# Side Chains at an Acidic Edge and a Greasy Pocket: Nanobody Mutations against a Metal-Transporting ATPase

## The starting design and how it sits

The target is a lead, cadmium, zinc and mercury transporting ATPase from Cystobacterineae, and the sequence shown may be one domain of it. Enzymes of this family use ATP to move metal ions across membranes. The binder is a nanobody, a single antibody domain that reaches its target mainly through three loops, CDR1 to CDR3.

Every structure and every binding effect described here is computed; none has been measured.

Target sequence: MEISVTSKGFEPASVTVKAGHTVRLVITRKTDRTCAKEIILDDLGINQPLPLDTPVTLEFTPSESGTLRYACAMDHIGGIVTIQ

Starting binder sequence: EVQLVESGGGLVQPGGSLRLSCTASGMDITKEIVGWYRQAPGNQRELAATIALFDYVKYADSVKGRFTISRDKNTVYLQMNSLKPEDTAVYYCHLREKISPSDAVDYWGQGTQVTVSS

Predicted starting complex, target first:
Amino acid sequence: MEISVTSKGFEPASVTVKAGHTVRLVITRKTDRTCAKEIILDDLGINQPLPLDTPVTLEFTPSESGTLRYACAMDHIGGIVTIQ
Amino acid sequence: EVQLVESGGGLVQPGGSLRLSCTASGMDITKEIVGWYRQAPGNQRELAATIALFDYVKYADSVKGRFTISRDKNTVYLQMNSLKPEDTAVYYCHLREKISPSDAVDYWGQGTQVTVSS
């Protein structure tokens, strides 16, 4: 799963994955004109810096269904991972 | 009010094992961020292990492969194997309870001493 940070925010802002399967998020910041110089997954305790044009990988295997938010530190832009 | 009660610390020889427990009375912790921090004399408190939503776990590099965190409804455990003198510290249970999207409360245990010495 690839996520880009652009002038519009996180693209895509909605991702669907399956519980019990390893989820691999590859996040790349494509612009300097954004609050999202890091990606926050607060429910997991993750604060991951996003260097410009440098893919960053987050992996996890969700144990159950639910939702997981990702956002910039200022919570101005964000997205949702839906685990089915 | 949430109280964290730690147990399982003690004195052990290098290469030994200990299992720490921390019970959060009256609270289901399976969706919160909960875990263990440790502080050796003269050092800052540092993360040892945490477990969070969807059983997402995080370990300090110095303990990976030797420590295993797990939990049930109201208790978090730290299985510590292949203990080294460098693991000597006071181990603190930590719970971060999310109250709202923008608000969380941190709870800390009183600490339990782990001493690894021959």
């Amino acid at each position: 799963m690839e996520i880009s940070v652009t002038s519009k925010g996180f693209e895509p802002a909605s991702v669907t994955v399956k519980a019990g399967h390893t989820v691999r998020l590859v996040i790349t910041r494509k612009t300097d004109r954004t609050c999202a110089k890091e990606i926050i997954l607060d429910d997991l305790g993750i604060n991951q810096p996003l260097p410009l044009d440098t893919p960053v990988t987050l992996e996890f295997t969700p144990s159950e269904s639910g939702t997981l938010r990702y956002a910039c530190a200022m919570d101005h832009i964000g997205g949702i991972v839906t685990i089915q | 009010e949430v109280q964290l009660v730690e147990s399982g610390g003690g004195l052990v020889q290098p290469g030994g094992s200990l299992r720490l427990s921390c019970t959060a009375s009256g609270m289901d912790i399976t969706k919160e961020i909960v875990g263990w921090y440790r502080q050796a004399p003269g050092n800052q408190r540092e993360l040892a292990a945490t477990i969070a939503l969807f059983d997402y776990v995080k370990y300090a590099d110095s303990v990976k492969g030797r420590f295993t965190i797990s939990r049930d409804k109201n208790t978090v455990y730290l299985q510590m194997n292949s203990l080294k003198p460098e693991d000597t510290a006071v181990y603190y249970c930590h719970l971060r309870e999310k109250i709202s999207p923008s608000d969380a409360v941190d709870y800390w245990g009183q600490g339990t001493q782990v001493t690894v010495s021959s």

Numbering simply runs along each chain shown, not by an antibody scheme.

CDR2 does most of the work. Binder Phe54 sits among target Pro62, Glu64, Gly66, Thr67 and Ile83, while its backbone hydrogen-bonds with Ser63. Next to it, binder Asp55 hydrogen-bonds to Ser63. Binder Tyr56 lies against target Leu44, Ile46 and Phe60, Ala52 touches Leu44, and Leu53 rests on Asp43. From CDR3, binder Lys98 forms salt bridges with target Asp42 and Asp43. The site thus offers a greasy patch beside an acidic edge.

Each candidate below changes the working design, which is the best design so far.

## F54Q + D55L

What happens when the CDR2 tip trades an aromatic ring for a polar amide, and its acidic neighbor for a greasy side chain?

Result: F54Q + D55L is predicted to impair binding greatly, so the working design stays. The model gives no trustworthy placement for either new side chain. At stake are Phe54's packing around target Pro62 and Ile83 and Asp55's hydrogen bond to Ser63. A likely reason is that glutamine is too polar for Phe54's greasy surroundings.

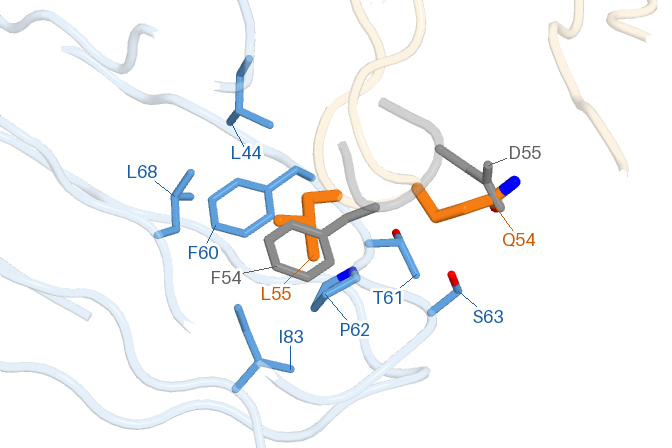
F54Q and D55L, with the old side chains in gray, the new ones in orange and target residues including Phe60, Pro62, Ser63 and Ile83 in blue. These views use one predicted model apiece and draw its polar contacts as dashes; the discussion ignores those that don't recur across predictions.

## F54L + D55E

Can a smaller greasy side chain replace the ring at 54 while position 55 keeps its acid on a longer arm?

Result: a large predicted loss of binding follows from F54L + D55E, and the working design is unchanged. Again the new contacts cannot be read with confidence. Leucine is greasy but lacks the flat ring that Phe54 lays against target Pro62 and Ile83, which may matter here. The pair does not show which mutation does the harm.

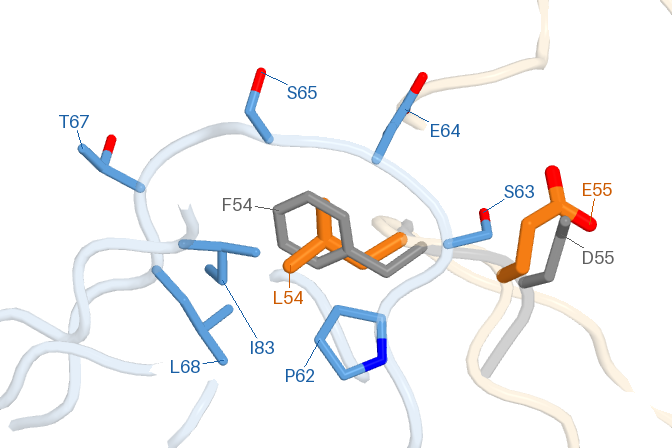
F54L and D55E near target Pro62, Ser63, Glu64, Leu68 and Ile83.

## I33E + A52M

How does the site respond to an acid in CDR1 together with a longer greasy side chain at the start of CDR2?

Result: I33E + A52M is predicted to impair binding, and neither mutation is kept. In the working design, binder Ile33 only grazes target Asp42, Asp43, Leu44 and Gly45, while Ala52 packs against Leu44. The replacements have no reliable modelled position. Glutamate would bring negative charge towards two target aspartates, so repulsion is a plausible cause.

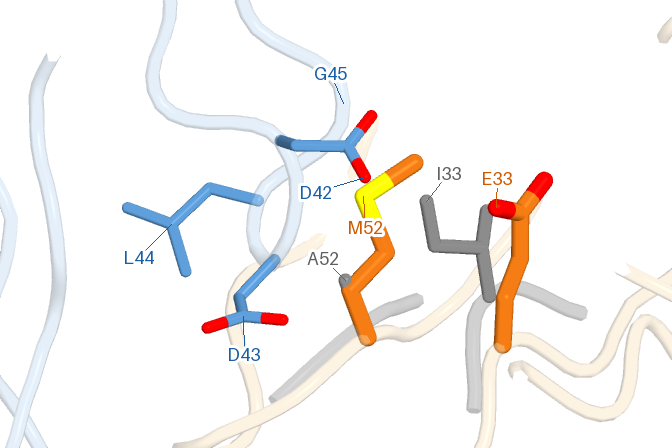
A52M and I33E near target Asp42, Asp43, Leu44 and Gly45.

## A52P + Y56R

What if CDR2 takes a rigid proline at 52 and a charged arginine in place of the tyrosine at 56?

Result: the prediction for A52P + Y56R is much weaker binding, leaving the working design as it was. Tyr56 normally covers target Leu44, Ile46 and Phe60, and Ala52 also touches Leu44. No dependable contacts emerge for the new pair. Arginine's charge probably suits this greasy patch poorly, though proline's rigidity could contribute.

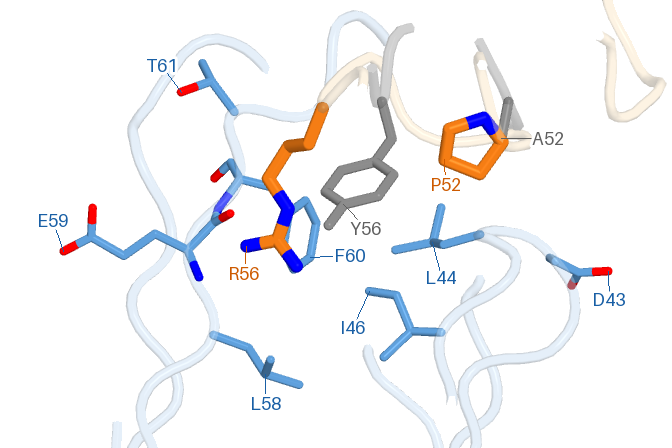
Y56R and A52P, laid onto the earlier design's pose, near target Leu44, Ile46 and Phe60.

## I33Y + Y56T

Does an aromatic ring work in CDR1 if the one at position 56 gives way to a small polar side chain?

Result: I33Y + Y56T is predicted to impair binding severely; the working design stands. The modelled position of both new residues is too uncertain to interpret. Threonine is much smaller than tyrosine, and it probably cannot cover target Leu44, Ile46 and Phe60 as Tyr56 does. The effect of Tyr33 remains unseparated.

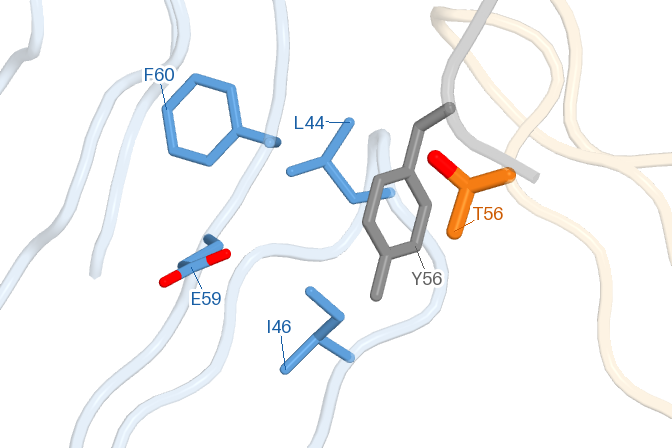
Y56T near target Leu44, Ile46, Glu59 and Phe60.

## V34T + D55G

What follows when CDR1 gains a hydroxyl at 34 and CDR2 loses its side chain at 55?

Result: binding is predicted to worsen with V34T + D55G, so both mutations are dropped. Position 34 has no steady target contact before or after. At 55, the hydrogen bond to target Ser63 disappears and glycine only brushes that residue. Losing this polar contact may explain the decline, at least in this version of the binder.

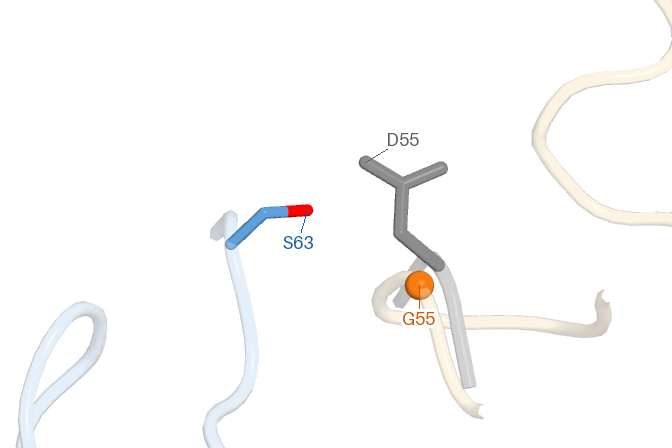
D55G beside target Ser63.

## L53D + Y56F

Can position 53 carry an acid while position 56 keeps its ring but loses its hydroxyl?

Result: L53D + Y56F is predicted to impair binding, and the working design does not change. Phe56 keeps the packing of Tyr56 on target Leu44, Ile46 and Phe60. Binder Asp53, however, gives up Leu53's packing on Asp43 and sits close to target Glu64, a like charge. That repulsion is the likelier culprit. Nearby, Phe54 exchanges Thr67 for Leu68.

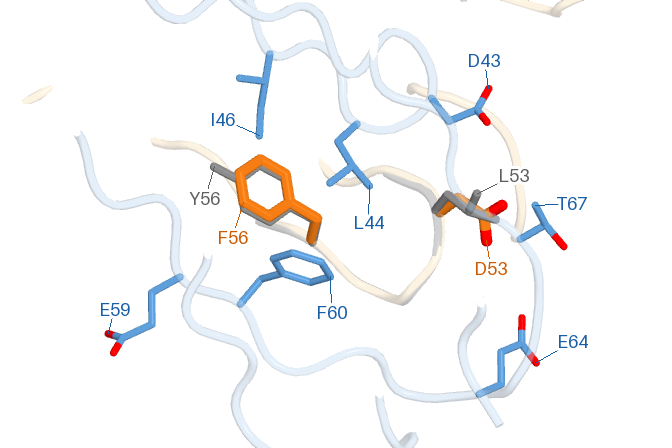
Y56F and L53D near target Asp43, Leu44, Ile46, Phe60 and Glu64.

## L53W + F54R

What if the bulky aromatic moves to position 53 and a positive charge takes position 54?

Result: the outlook for L53W + F54R is far poorer predicted binding, and neither mutation carries forward. The model cannot place the new side chains convincingly. Phe54's site includes target Pro62 and Ile83, where a charged arginine probably loses favorable greasy packing. Tryptophan's own effect at 53 is not isolated.

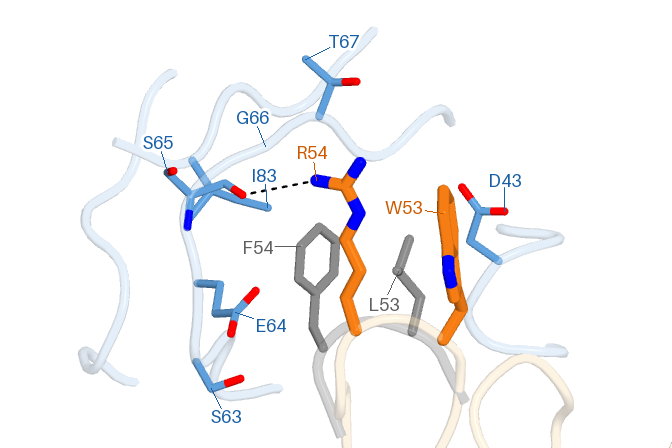
F54R and L53W near target Asp43, Ser63, Glu64, Thr67 and Ile83.

## L53R + P101R

How does the binder fare with two new positive charges, one in CDR2 and one in CDR3?

Result: L53R + P101R is predicted to improve binding, and both mutations enter the working design. Binder Arg53 still packs on target Asp43 and now forms a salt bridge with it. Arg101, where proline had no steady contact, pairs with target Asp75 despite lying near the like-charged Arg69. Phe54 gains Leu44, Phe60 and Leu68 but loses Glu64 and its backbone bonds with Ser63. Opposite charges plausibly drive the gain, though the two arginines are not tested apart.

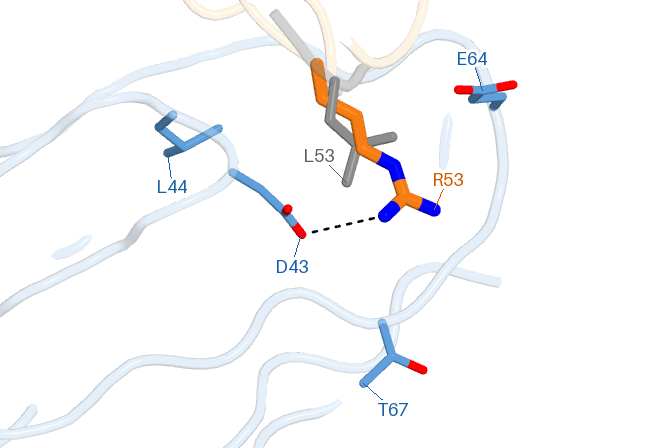
L53R near target Asp43, Leu44, Glu64 and Thr67.

## K58Q + I99R

Does it matter if CDR2 gives up a positive charge at 58 while CDR3 gains one at 99?

Result: K58Q + I99R is predicted to leave binding about the same, so the working design is retained. Gln58 merely skims target Leu44, and Arg99 finds no steady partner. Around them, Phe54 trades Thr67 for Glu64, Asp55 loses its bond to the Ser63 backbone, and Lys98 packs on Asp42. With neither mutated residue well engaged, little change is unsurprising.

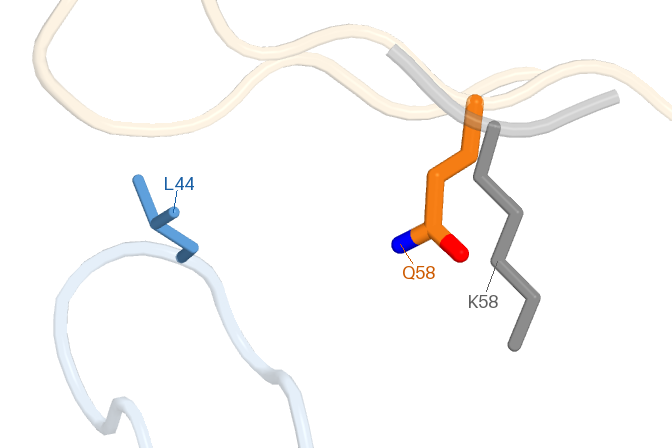
K58Q near target Leu44.

## F54M + D55L

Can a flexible, greasy methionine stand in for the ring at 54 when leucine replaces the acid at 55?

Result: F54M + D55L is predicted to impair binding; the working design holds. Met54 touches only target Pro62, Glu64 and Leu68, a smaller set than Phe54 covers, although its backbone bonds to Ser63. Leu55 packs on Ser63 without Asp55's hydrogen bonds. Elsewhere, Arg53 bonds to the Thr67 backbone and Arg96 forms a salt bridge with Asp42. The shrunken greasy contact at 54 may outweigh these gains.

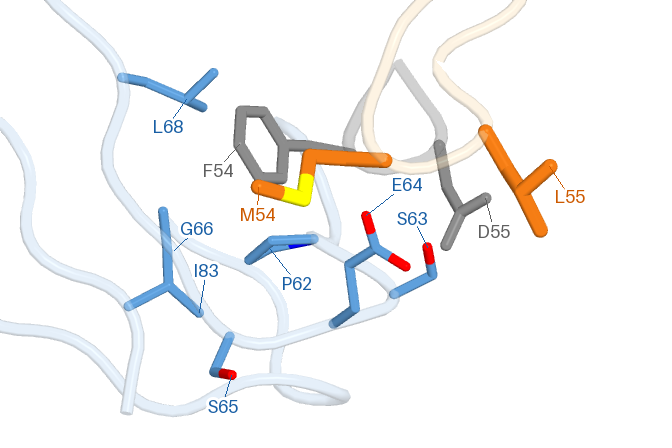
F54M and D55L near target Pro62, Ser63, Glu64, Leu68 and Ile83.

## F54W + R101L

Is a larger aromatic welcome at 54 if the arginine at 101 becomes a greasy leucine?

Result: weaker binding is predicted for F54W + R101L, and neither change is adopted. Trp54 still packs on target Leu44, Pro62, Gly66, Leu68 and Ile83, and its side chain bonds to the Glu64 backbone. Leu101 loses the salt bridge with Asp75, Arg53 loses its contacts with Asp43, and Asp55 loses its bond to the Ser63 backbone. Arg96 does gain a salt bridge with Asp42. The lost charge pairs are a reasonable explanation.

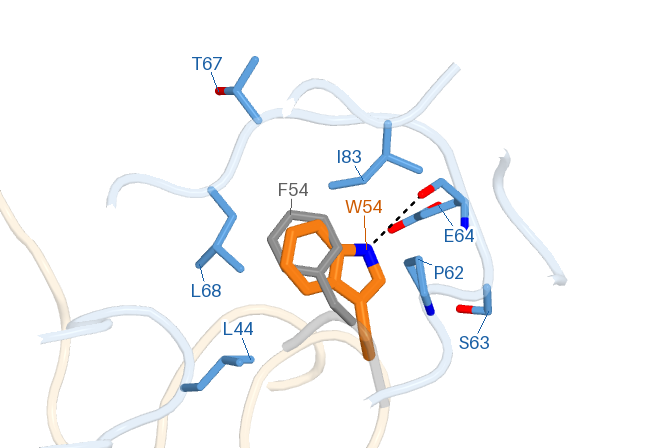
F54W near target Leu44, Pro62, Glu64, Leu68 and Ile83.

## S102Y + D103S

What does CDR3 gain or lose with a tyrosine at 102 and a neutral serine at 103?

Result: no real change in binding is predicted for S102Y + D103S, and the working design remains. Tyr102 forms a new hydrogen bond to target Asp75, while position 103 lacks steady contact either way. Arg101 already pairs with Asp75, so the extra bond may add little.

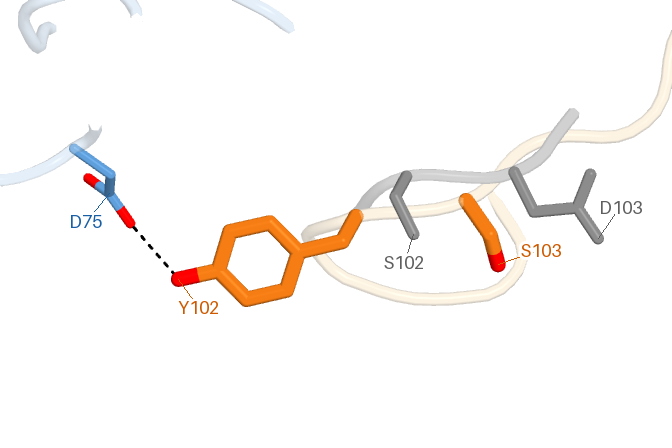
S102Y and D103S near target Asp75.

## I33Y + D55R

Does tyrosine at 33 suit the working design when position 55 switches from negative to positive?

Result: I33Y + D55R is predicted to impair binding greatly, so it is set aside. Tyr33 actually gains packing on target Leu44 and Gly45. Arg55 keeps contact with Ser63 but loses both of Asp55's hydrogen bonds, and Phe54 gives up Phe60 and Thr67 while touching Glu64. These losses point the right way, but they do not fully explain so large a drop.

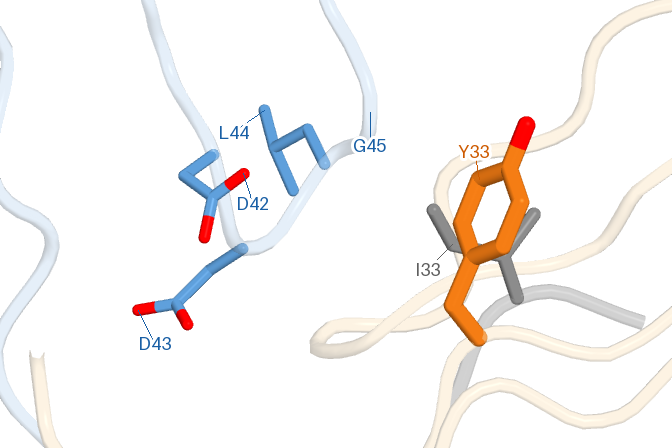
I33Y near target Asp42, Asp43, Leu44 and Gly45.

## D55G + D106H

How does glycine at 55 behave in the present working design, alongside histidine at 106 in CDR3?

Result: D55G + D106H is predicted to improve binding, and both mutations are carried forward. Gly55 barely meets target Ser63, and Asp55's hydrogen bonds are gone. In exchange, Phe54's backbone bonds with Ser63 again and its ring regains Glu64, while leaving Leu44 and Phe60. The restored backbone bonding may offset the lost side-chain bonds. His106 has no steady contact, so its share is unknown.

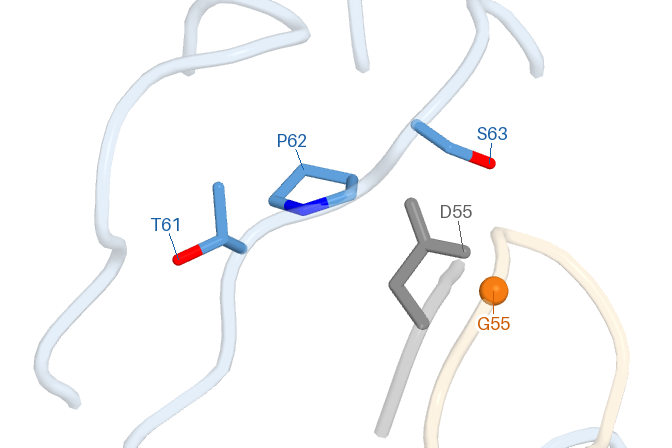
D55G near target Thr61, Pro62 and Ser63.

## F54L + Y56F

With glycine now at 55, can CDR2 accept leucine at 54 and a ring without its hydroxyl at 56?

Result: F54L + Y56F is predicted to impair binding greatly, and the working design is kept. Leu54 keeps backbone bonds, now with target Ser63 and Glu64, but its packing shrinks to Glu64 and Gly66. Phe56 shifts from Ile46 towards Pro62 and Leu68. Ile33, Arg53 and Arg101 pick up contacts, though Arg53 no longer packs on Asp43. Leucine's lack of an aromatic ring probably costs greasy contact.

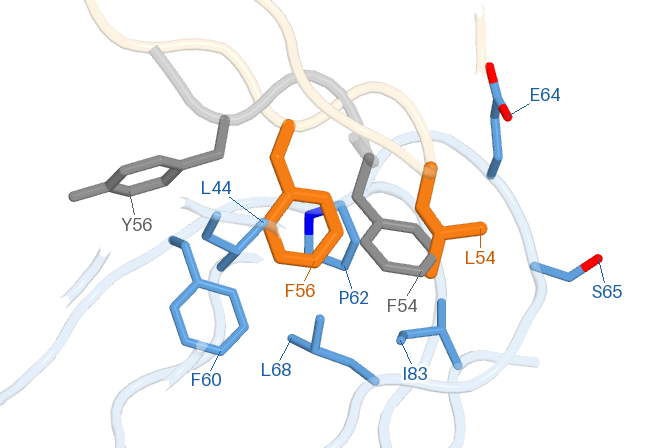
F54L and Y56F near target Leu44, Phe60, Pro62, Leu68 and Ile83.

## F54G + Y56L

What remains if CDR2 gives up both of its aromatic rings, leaving glycine at 54 and leucine at 56?

Result: F54G + Y56L carries a large predicted loss of binding, and the working design stays. No firm contacts can be assigned to the replacements. Glycine has no side chain to fill Phe54's place by target Pro62, Leu68 and Ile83, which probably hurts.

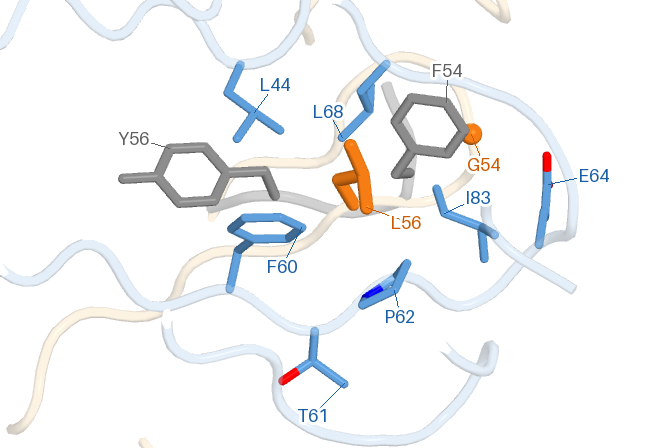
F54G and Y56L near target Leu44, Phe60, Pro62, Leu68 and Ile83.

## The final design

The best design carries L53R, P101R, D55G and D106H. It is predicted to bind far better than the starting design, and its interface is modelled with moderate confidence.

Final binder sequence: EVQLVESGGGLVQPGGSLRLSCTASGMDITKEIVGWYRQAPGNQRELAATIARFGYVKYADSVKGRFTISRDKNTVYLQMNSLKPEDTAVYYCHLREKISRSDAVHYWGQGTQVTVSS

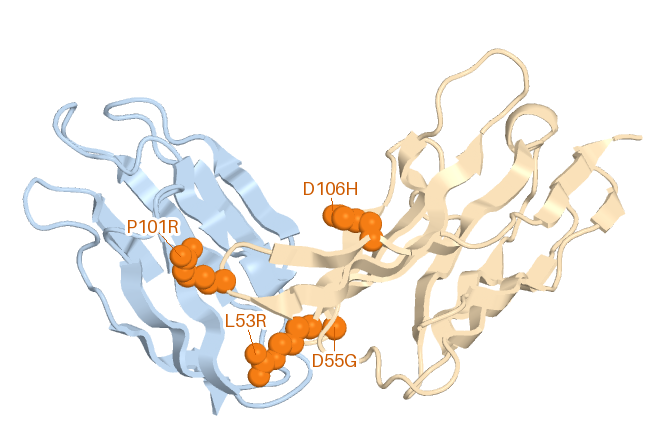
The whole final complex, with the target pale blue, the binder pale orange and the side chains that differ from the start shown as orange spheres.

## What this target wants from a binder

The predictions favor an aromatic anchor at binder position 54, set against target Pro62, Leu68 and Ile83, with backbone bonding to Ser63. Every replacement tried there comes in a losing pair, whether polar, charged, smaller or a larger ring. Phenylalanine is therefore the safest choice, though no replacement is tested alone.

Position 56 favors tyrosine against target Leu44, Ile46 and Phe60. Phenylalanine can keep that packing, but it too appears only in losing pairs. At 52, small alanine fits beside Leu44; methionine and proline have no winning pair.

The acidic edge favors positive charge. Arg53 pairs with target Asp43, while Arg96 and Lys98 pair with Asp42. An acid at 53 is best avoided. Arg101 can reach Asp75, but it is not among the main contacts of the final model.

Position 55 depends on context: glycine accompanies a loss in the starting design and a gain after the arginines arrive, each time with a different partner mutation. Leucine, glutamate and arginine there appear only in losing pairs. Extra contacts alone are a poor guide, since some candidates gain them and still fare worse.